Engineer: The target is ubiquitin conjugation factor E4 A, or possibly one domain of it: MTNIKHNRSTYFFVINTVKIKTHIIAVQQKENDAVYDDAPDEYLDPITSTLMVDPVMLPSSRQIIDRSTIARHLLSDQTDPFNRNPLRMQDVIPQSELKQEIEQWKMSRHRQQS

The starting binder is a nanobody, numbered sequentially along its chain: QVQLVESGGGSVQAGGSLRLSCAASGQPLSSYIVGWFRQAPGKEREGVAALQAPFNYTYYADSVKGRFTVSLDNAKNTVYLQMNSLKPEDTALYYCAALPLGHTFRRFLSNPDYWGQGTQVTVSA

Backbone model:
Amino acid sequence: MTNIKHNRSTYFFVINTVKIKTHIIAVQQKENDAVYDDAPDEYLDPITSTLMVDPVMLPSSRQIIDRSTIARHLLSDQTDPFNRNPLRMQDVIPQSELKQEIEQWKMSRHRQQS
Amino acid sequence: QVQLVESGGGSVQAGGSLRLSCAASGQPLSSYIVGWFRQAPGKEREGVAALQAPFNYTYYADSVKGRFTVSLDNAKNTVYLQMNSLKPEDTALYYCAALPLGHTFRRFLSNPDYWGQGTQVTVSA
């Protein structure tokens, strides 16, 4: 294909390839979320109901939430969402033991396939 | 410890409306996931609607979407269920329920910690 004719045909091919890759990524993410529907409730983000990857504690409310969830909230509202007290992202408290516990649970669940 | 008391049940013709109230004492409902369950004779208890303040996140069972609205009045520490376009299949004993914040709607719908005594709603054809 030439650059002028390839601009139309190549553009169409590139767009379709991107759409296929985007669909595959979305299906994989949905499948991964469904794999953890048996997770203990304490391992789930209370807002999204998905398994936490990087749990943090909010210092004012002492609630545990995934870092990604609170980061998204703080883009809109500089408050602890559970009690509306001021909150900055640098003040969240990483929950390293809970993070390890979740990772160990994921590994043990994966190995239980027979 | 939160205590929940429902009111507002009764009999109504199909197409009618009722508003249920659940007054809470002991703790502010703004610290809870709060909502409504129902149980019809011979059926399992099911979640109907729930609210997660302060996020204003709500849950509605598919069977009641667009007809029922859950809301919270913090000043009165009272949660409401506005039921419109009522159908005979909405006939049930309705319960108010609560679960402390920090849990998911999944956990609330599975087994909330606190329950009211229930109020009867009867919808005649």

Where is the site?

Analyst: It lies mostly in target loops, at Tyr36, Asp37, Ala39, Leu44, Pro46 to Ser49, Pro81 and Phe82, with Asp41 in a helix and Gln63 in a strand. All structures and binding effects here are predictions, not experimental findings. The starting nanobody has no reliable placement on the target. We compare each mutant with the parent sequence, meaning the best design so far.

Engineer: What does Leu109 to Phe do in the binder's CDR3?

Analyst: It is predicted to be beneficial, and the mutant becomes the parent sequence. Phe109 has no consistent contact with the target, so the interface doesn't explain the gain.

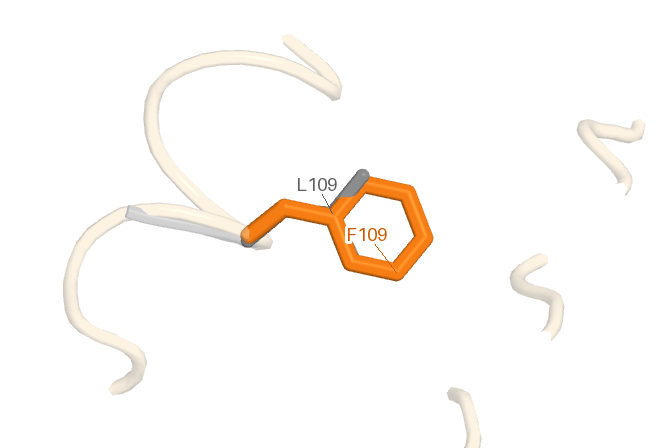
Leu109 to Phe, with no target residue near enough to draw; close-ups show old side chains in gray, new ones in orange and target residues in blue. Throughout, dashed lines are the polar contacts of just the one model drawn; some don't hold up in repeat predictions, and the text doesn't count them.

Engineer: And Tyr57 to Asn, in CDR2?

Analyst: That ranks far better and is carried forward. Tyr57 lay against the target's Ile47, whereas Asn57 hydrogen-bonds to that residue's backbone. A short amide may suit this exposed main chain better than a bulky ring. In CDR3, the binder's Arg106 also gains a salt bridge with target Asp41, while Thr104 loses its hydrogen bond to the same acid.

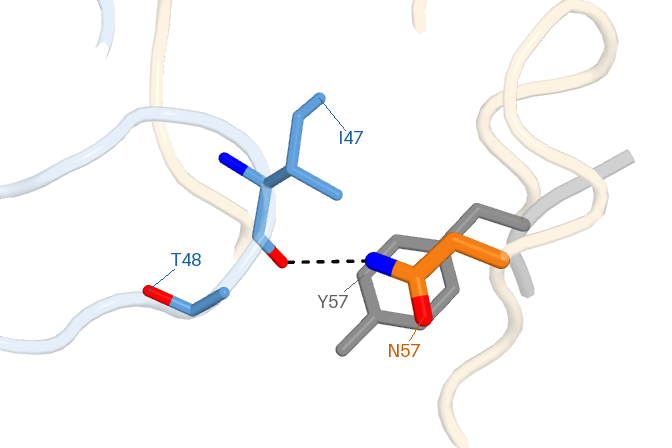
Tyr57 to Asn, beside target Ile47 and Thr48.

Engineer: What about Pro54 to Arg, also in CDR2?

Analyst: The substitution is predicted to be neutral, so Pro54 stays. The proline only grazes target His73 and Pro81. Arginine hydrogen-bonds to the backbone of target Phe82, but brings its positive charge close to target Arg84, and the binder's Thr104 loses its contact with Pro46. The gain and the costs may cancel.

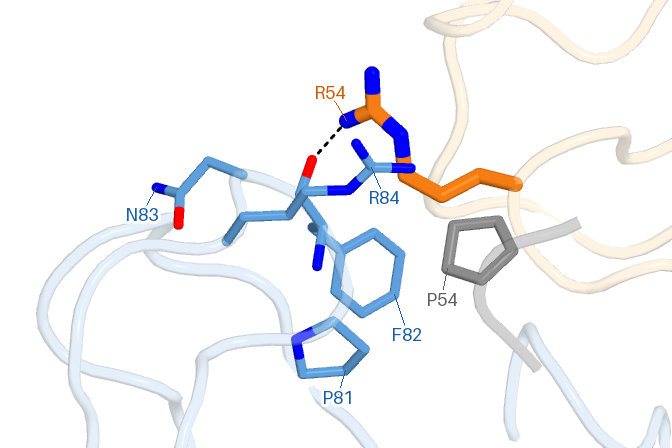
Pro54 to Arg, with target Pro81, Phe82, Asn83 and Arg84.

Engineer: Suppose we combine Phe55 to Tyr, Leu101 to Phe, Thr104 to Val and Arg106 to Tyr.

Analyst: The mutant ranks far worse, has no dependable pose and is dropped. In the parent, CDR2's Phe55 nestles among target Ile47, Ile65, Pro81 and Phe82. In CDR3, Leu101 leans on Phe82, Thr104 rests against Leu44 and Pro46, and Arg106 hydrogen-bonds to the backbone of Asp37 and Ala39 besides pairing with Asp41. Tyrosine cannot supply that salt bridge, but no single substitution can be blamed.

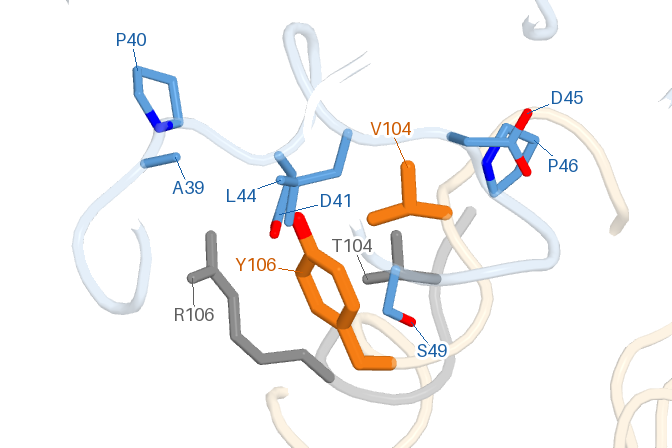
Arg106 to Tyr and Thr104 to Val, overlaid on the parent pose near target Asp41, Leu44 and Pro46.

Engineer: How about Phe55 to Ser, Gly102 to Arg, Arg106 to Ile and Arg107 to His?

Analyst: Together they are predicted to be strongly deleterious, and the parent stands. No convincing placement remains. Serine removes the ring from the target's hydrophobic patch, and isoleucine removes Arg106's polar interactions. The binder's Gly102 only skimmed target Pro46, Gln63 and Phe82, and Arg107 only brushed Asp41, though a large residue replacing glycine could also disturb the loop.

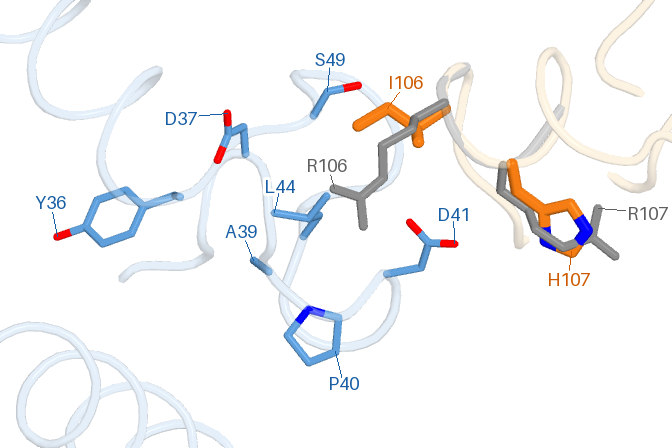
Arg106 to Ile and Arg107 to His, overlaid on the parent pose near target Asp37, Ala39 and Asp41.

Engineer: What happens with Asn57 to Trp alone?

Analyst: It ranks far worse, so Asn57 is kept. The parent's hydrogen bond to the target's Ile47 backbone gives way to an uncertain pose. Both tyrosine and tryptophan fare worse than asparagine here, which suggests that the position needs a compact polar group more than aromatic surface.

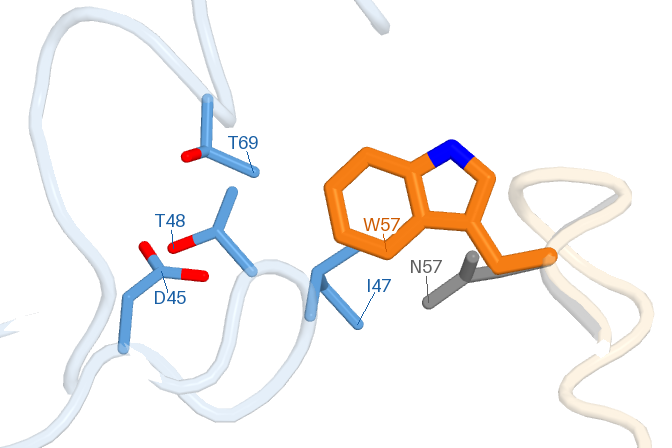
Asn57 to Trp, overlaid on the parent pose near target Asp45, Ile47, Thr48 and Thr69.

Engineer: Take Ser30 to Ile, Pro54 to Ala, Asn57 to Gly and Thr104 to Tyr.

Analyst: This set is predicted to be severely deleterious and is discarded, with no clear pose. Ser30, in CDR1, had only a glancing contact with target Arg84, and Pro54 was similarly peripheral. Glycine removes the side chain that bonded to Ile47, while tyrosine might crowd Thr104's place against target Leu44 and Pro46. Their effects can't be separated.

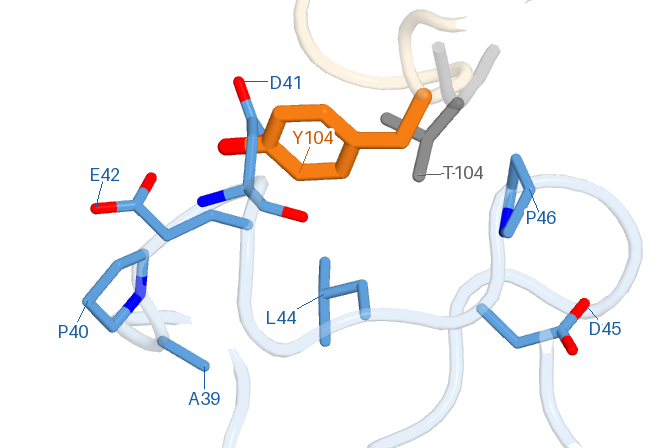
Thr104 to Tyr, overlaid on the parent pose near target Asp41, Leu44 and Pro46.

Engineer: And Gln52 to Ile, Gly102 to Ser, Phe105 to Ile and Arg107 to Lys?

Analyst: Far worse is how that mutant ranks, leaving the parent unchanged. It cannot be placed with confidence. CDR2's Gln52 hydrogen-bonded to the backbone of target Pro46, which an isoleucine side chain cannot do. The other residues touched the target only lightly, Phe105 at Ser49 for instance, so a change in CDR3 shape is another possible cause.

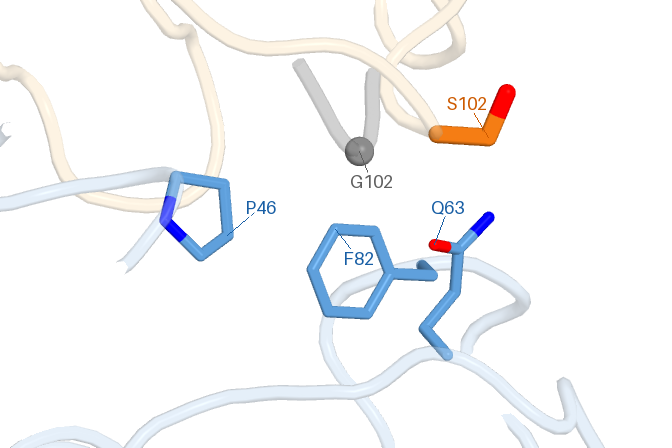
Gly102 to Ser, overlaid on the parent pose near target Pro46, Gln63 and Phe82.

Engineer: What of Pro54 to Met with Ser110 to Arg?

Analyst: The pair ranks better and enters the parent sequence. Where proline hardly reached the target, Met54 lies against Arg84 and hydrogen-bonds to it through its own backbone. Unlike proline, methionine has a backbone NH, and unlike arginine it brings no repelling charge. In CDR3, Ser110 had no lasting contact, but Arg110 forms a salt bridge with target Asp41. The binder's Leu101 also gains a backbone hydrogen bond to Gln63. Either substitution, or both, could account for the gain.

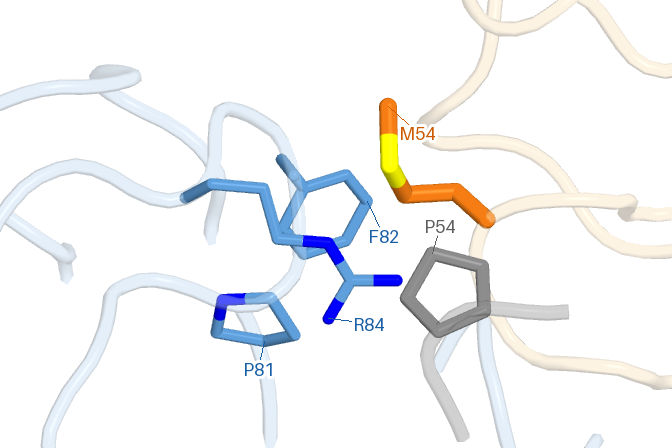
Pro54 to Met, with target Pro81, Phe82 and Arg84.

Engineer: Does Pro28 to Thr, in CDR1, change anything?

Analyst: It ranks about the same and isn't adopted. Neither residue makes a persistent target contact, which fits a position outside the interface.

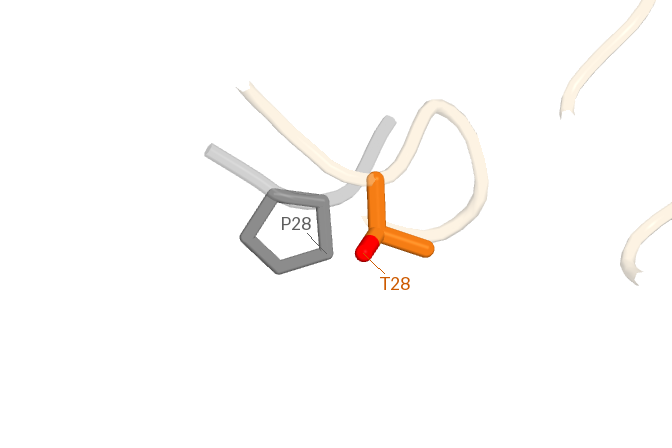
Pro28 to Thr, with no target residue close enough to draw.

Engineer: How do Leu101 to Ile and Arg110 to Asn fare?

Analyst: They are predicted to be strongly deleterious, so the parent holds. Ile101 still meets target Phe82, but the backbone hydrogen bond to Gln63 is gone. Uncharged Asn110 gives up the salt bridge with Asp41, and the binder's Met54 stops resting against Arg84. These losses plausibly add up, with nothing new to offset them.

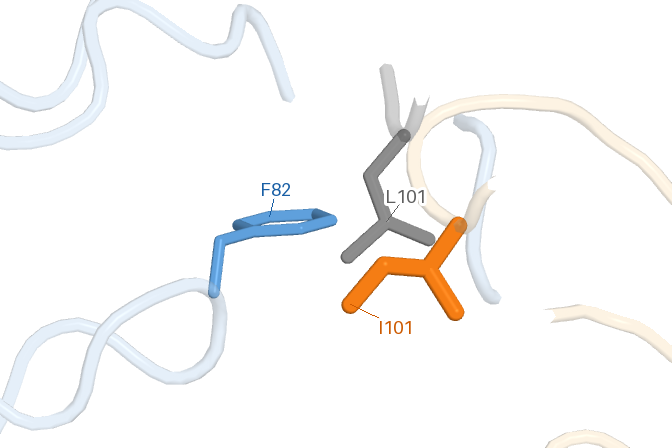
Leu101 to Ile, beside target Phe82.

Engineer: Consider Gln52 to Met, Leu101 to Val, Thr104 to Ser and Arg106 to Asn.

Analyst: This mutant ranks better and takes over as the parent sequence. The pose shifts. Met52 exchanges glutamine's hydrogen bond to target Pro46 for hydrophobic contact with Ile47. Val101 loses the bond to Gln63 and only grazes Phe82. Ser104 keeps threonine's contacts with Leu44 and Ser49, and adds hydrogen bonds to Asp41 from both backbone and side chain. Asn106 gives up arginine's bonds to Asp37, Ala39 and Asp41, settling against Leu44.

Elsewhere in the binder, His103 now hydrogen-bonds to Asp41, and Phe105 lies against Ser49 and bonds to it through its backbone. Met54 no longer leans on Arg84, and Arg110 loses its salt bridge. Close hydrogen bonding thus appears able to replace the ion pairs at Asp41, though the credit belongs to the whole set.

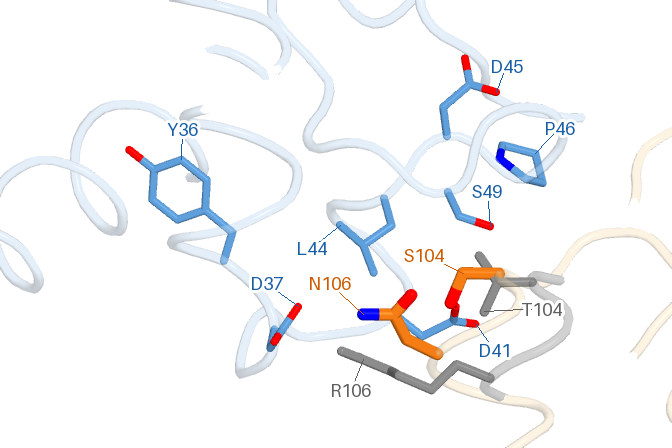
Thr104 to Ser and Arg106 to Asn, with target Asp37, Asp41, Leu44 and Ser49.

Engineer: What about Phe55 to Tyr with His103 to Lys?

Analyst: The combination ranks far worse and is set aside, its pose uncertain. Phe55 sat against target Ile47, Pro81 and Phe82, where an added hydroxyl may be poorly accommodated. His103 lay against Asp41 and hydrogen-bonded to it, a geometry that flexible lysine may not reproduce despite its complementary charge. Either could be responsible.

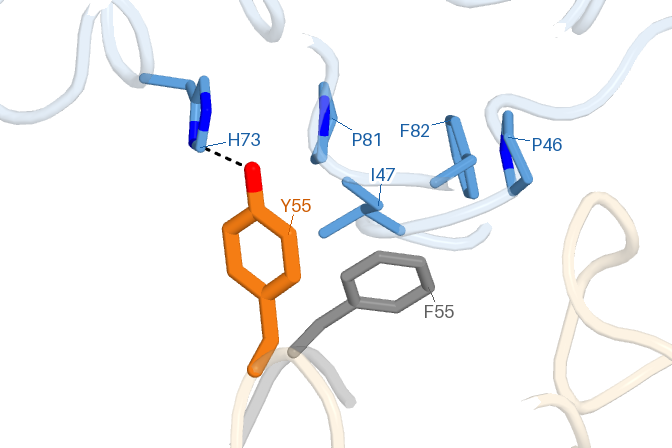
Phe55 to Tyr, with target Pro46, Ile47, His73, Pro81 and Phe82.

Engineer: And Asn106 to Trp?

Analyst: The prediction is neutral, and Asn106 remains. Tryptophan trades the contact with target Leu44 for contacts with Val35 and Asp37 and a hydrogen bond to the Ser49 backbone. There seems to be room for a large ring, but no net advantage.

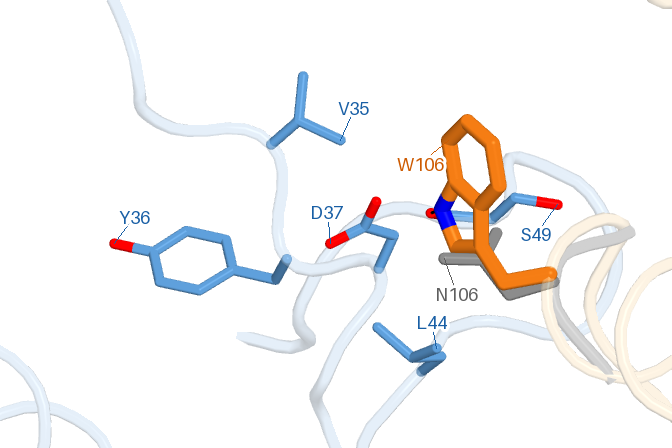
Asn106 to Trp, with target Val35, Asp37, Leu44 and Ser49.

Engineer: What does Arg107 to Lys do by itself?

Analyst: It leaves the ranking essentially unchanged, so the parent keeps Arg107. Both long, positive side chains rest against target Asp41, suggesting that arginine's guanidinium group is not specifically needed.

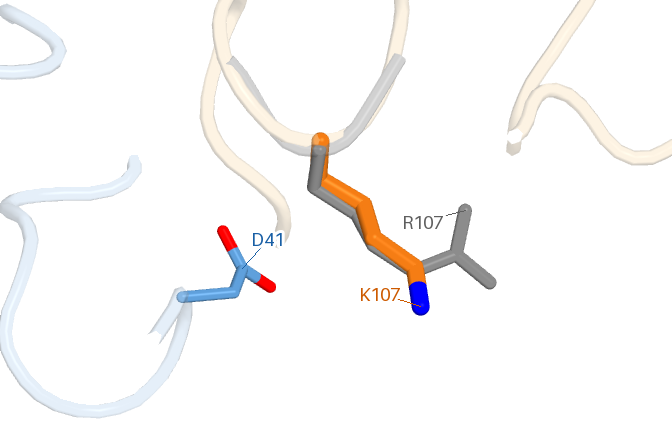
Arg107 to Lys, beside target Asp41.

Engineer: How does Phe55 to Asp fare?

Analyst: It is predicted to be severely deleterious, and Phe55 is retained. The ring's contacts with target Ile47, Pro81 and Phe82 are lost along with any trustworthy pose. A small, charged side chain probably cannot cover that nonpolar patch and would be costly to bury there.

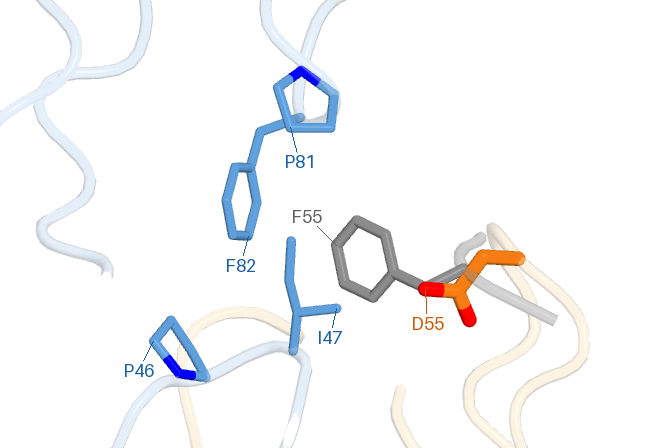
Phe55 to Asp, overlaid on the parent pose near target Pro46, Ile47, Pro81 and Phe82.

Engineer: And Phe55 to Val, His103 to Gly, Ser104 to Tyr and Asn106 to Tyr?

Analyst: That mutant ranks far worse and is not kept. No stable placement emerges. Valine offers the hydrophobic patch less surface, glycine removes His103's bond to target Asp41, and tyrosine may not fit Ser104's spot among Asp41, Leu44 and Ser49. Asn106 touched Leu44, but its tolerance of tryptophan makes bulk there a less likely cause.

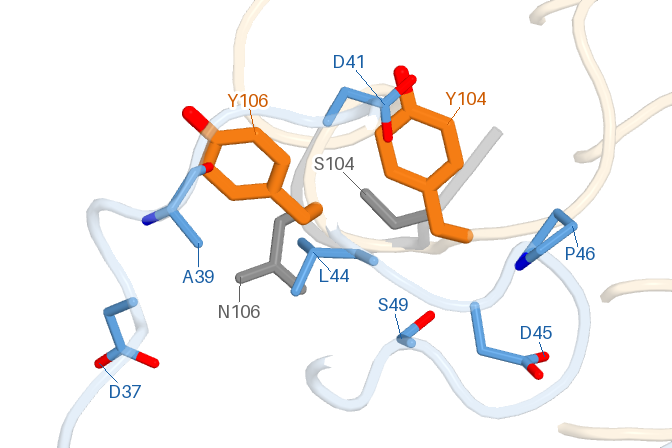
Ser104 to Tyr and Asn106 to Tyr, overlaid on the parent pose near target Asp41, Leu44 and Ser49.

Engineer: Which design comes out best overall?

Analyst: The one carrying Met52, Met54, Asn57, Val101, Ser104, Asn106, Phe109 and Arg110. It ranks far better than the start and has a confidently predicted interface: QVQLVESGGGSVQAGGSLRLSCAASGQPLSSYIVGWFRQAPGKEREGVAALMAMFNNTYYADSVKGRFTVSLDNAKNTVYLQMNSLKPEDTALYYCAALPVGHSFNRFFRNPDYWGQGTQVTVSA

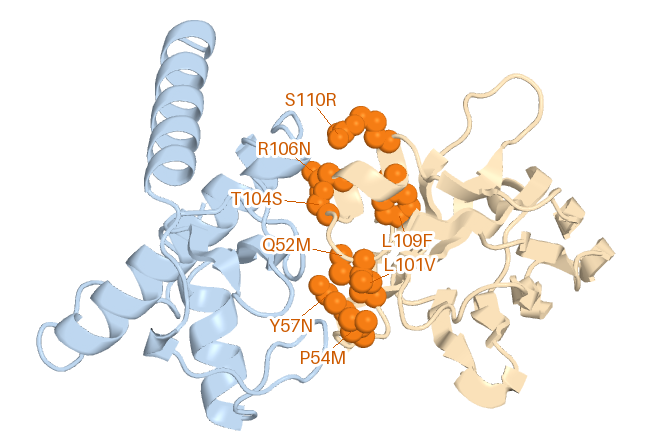
The final complex, with the target pale blue, the binder pale orange and side chains that differ from the start as orange spheres.

Engineer: So what does this target want from a binder?

Analyst: The predictions favor nonpolar CDR2 side chains over the target's Ile47, Pro81 and Phe82, with Phe55 central, Met52 against Ile47 and Met54 against Phe82. Beside them, a compact Asn57 hydrogen-bonds to the Ile47 backbone. In CDR3, they favor hydrogen-bond donors around target Asp41, namely His103 and a small Ser104, with Phe105 against Ser49. Binder position 106 accepts asparagine or tryptophan, and 107 accepts arginine or lysine.

The clearest things to avoid are an acid at 55 and a large aromatic at 57. Other replacements for Phe55, replacements for His103 and tyrosine at 104 also look risky, although that evidence comes only from combined substitutions.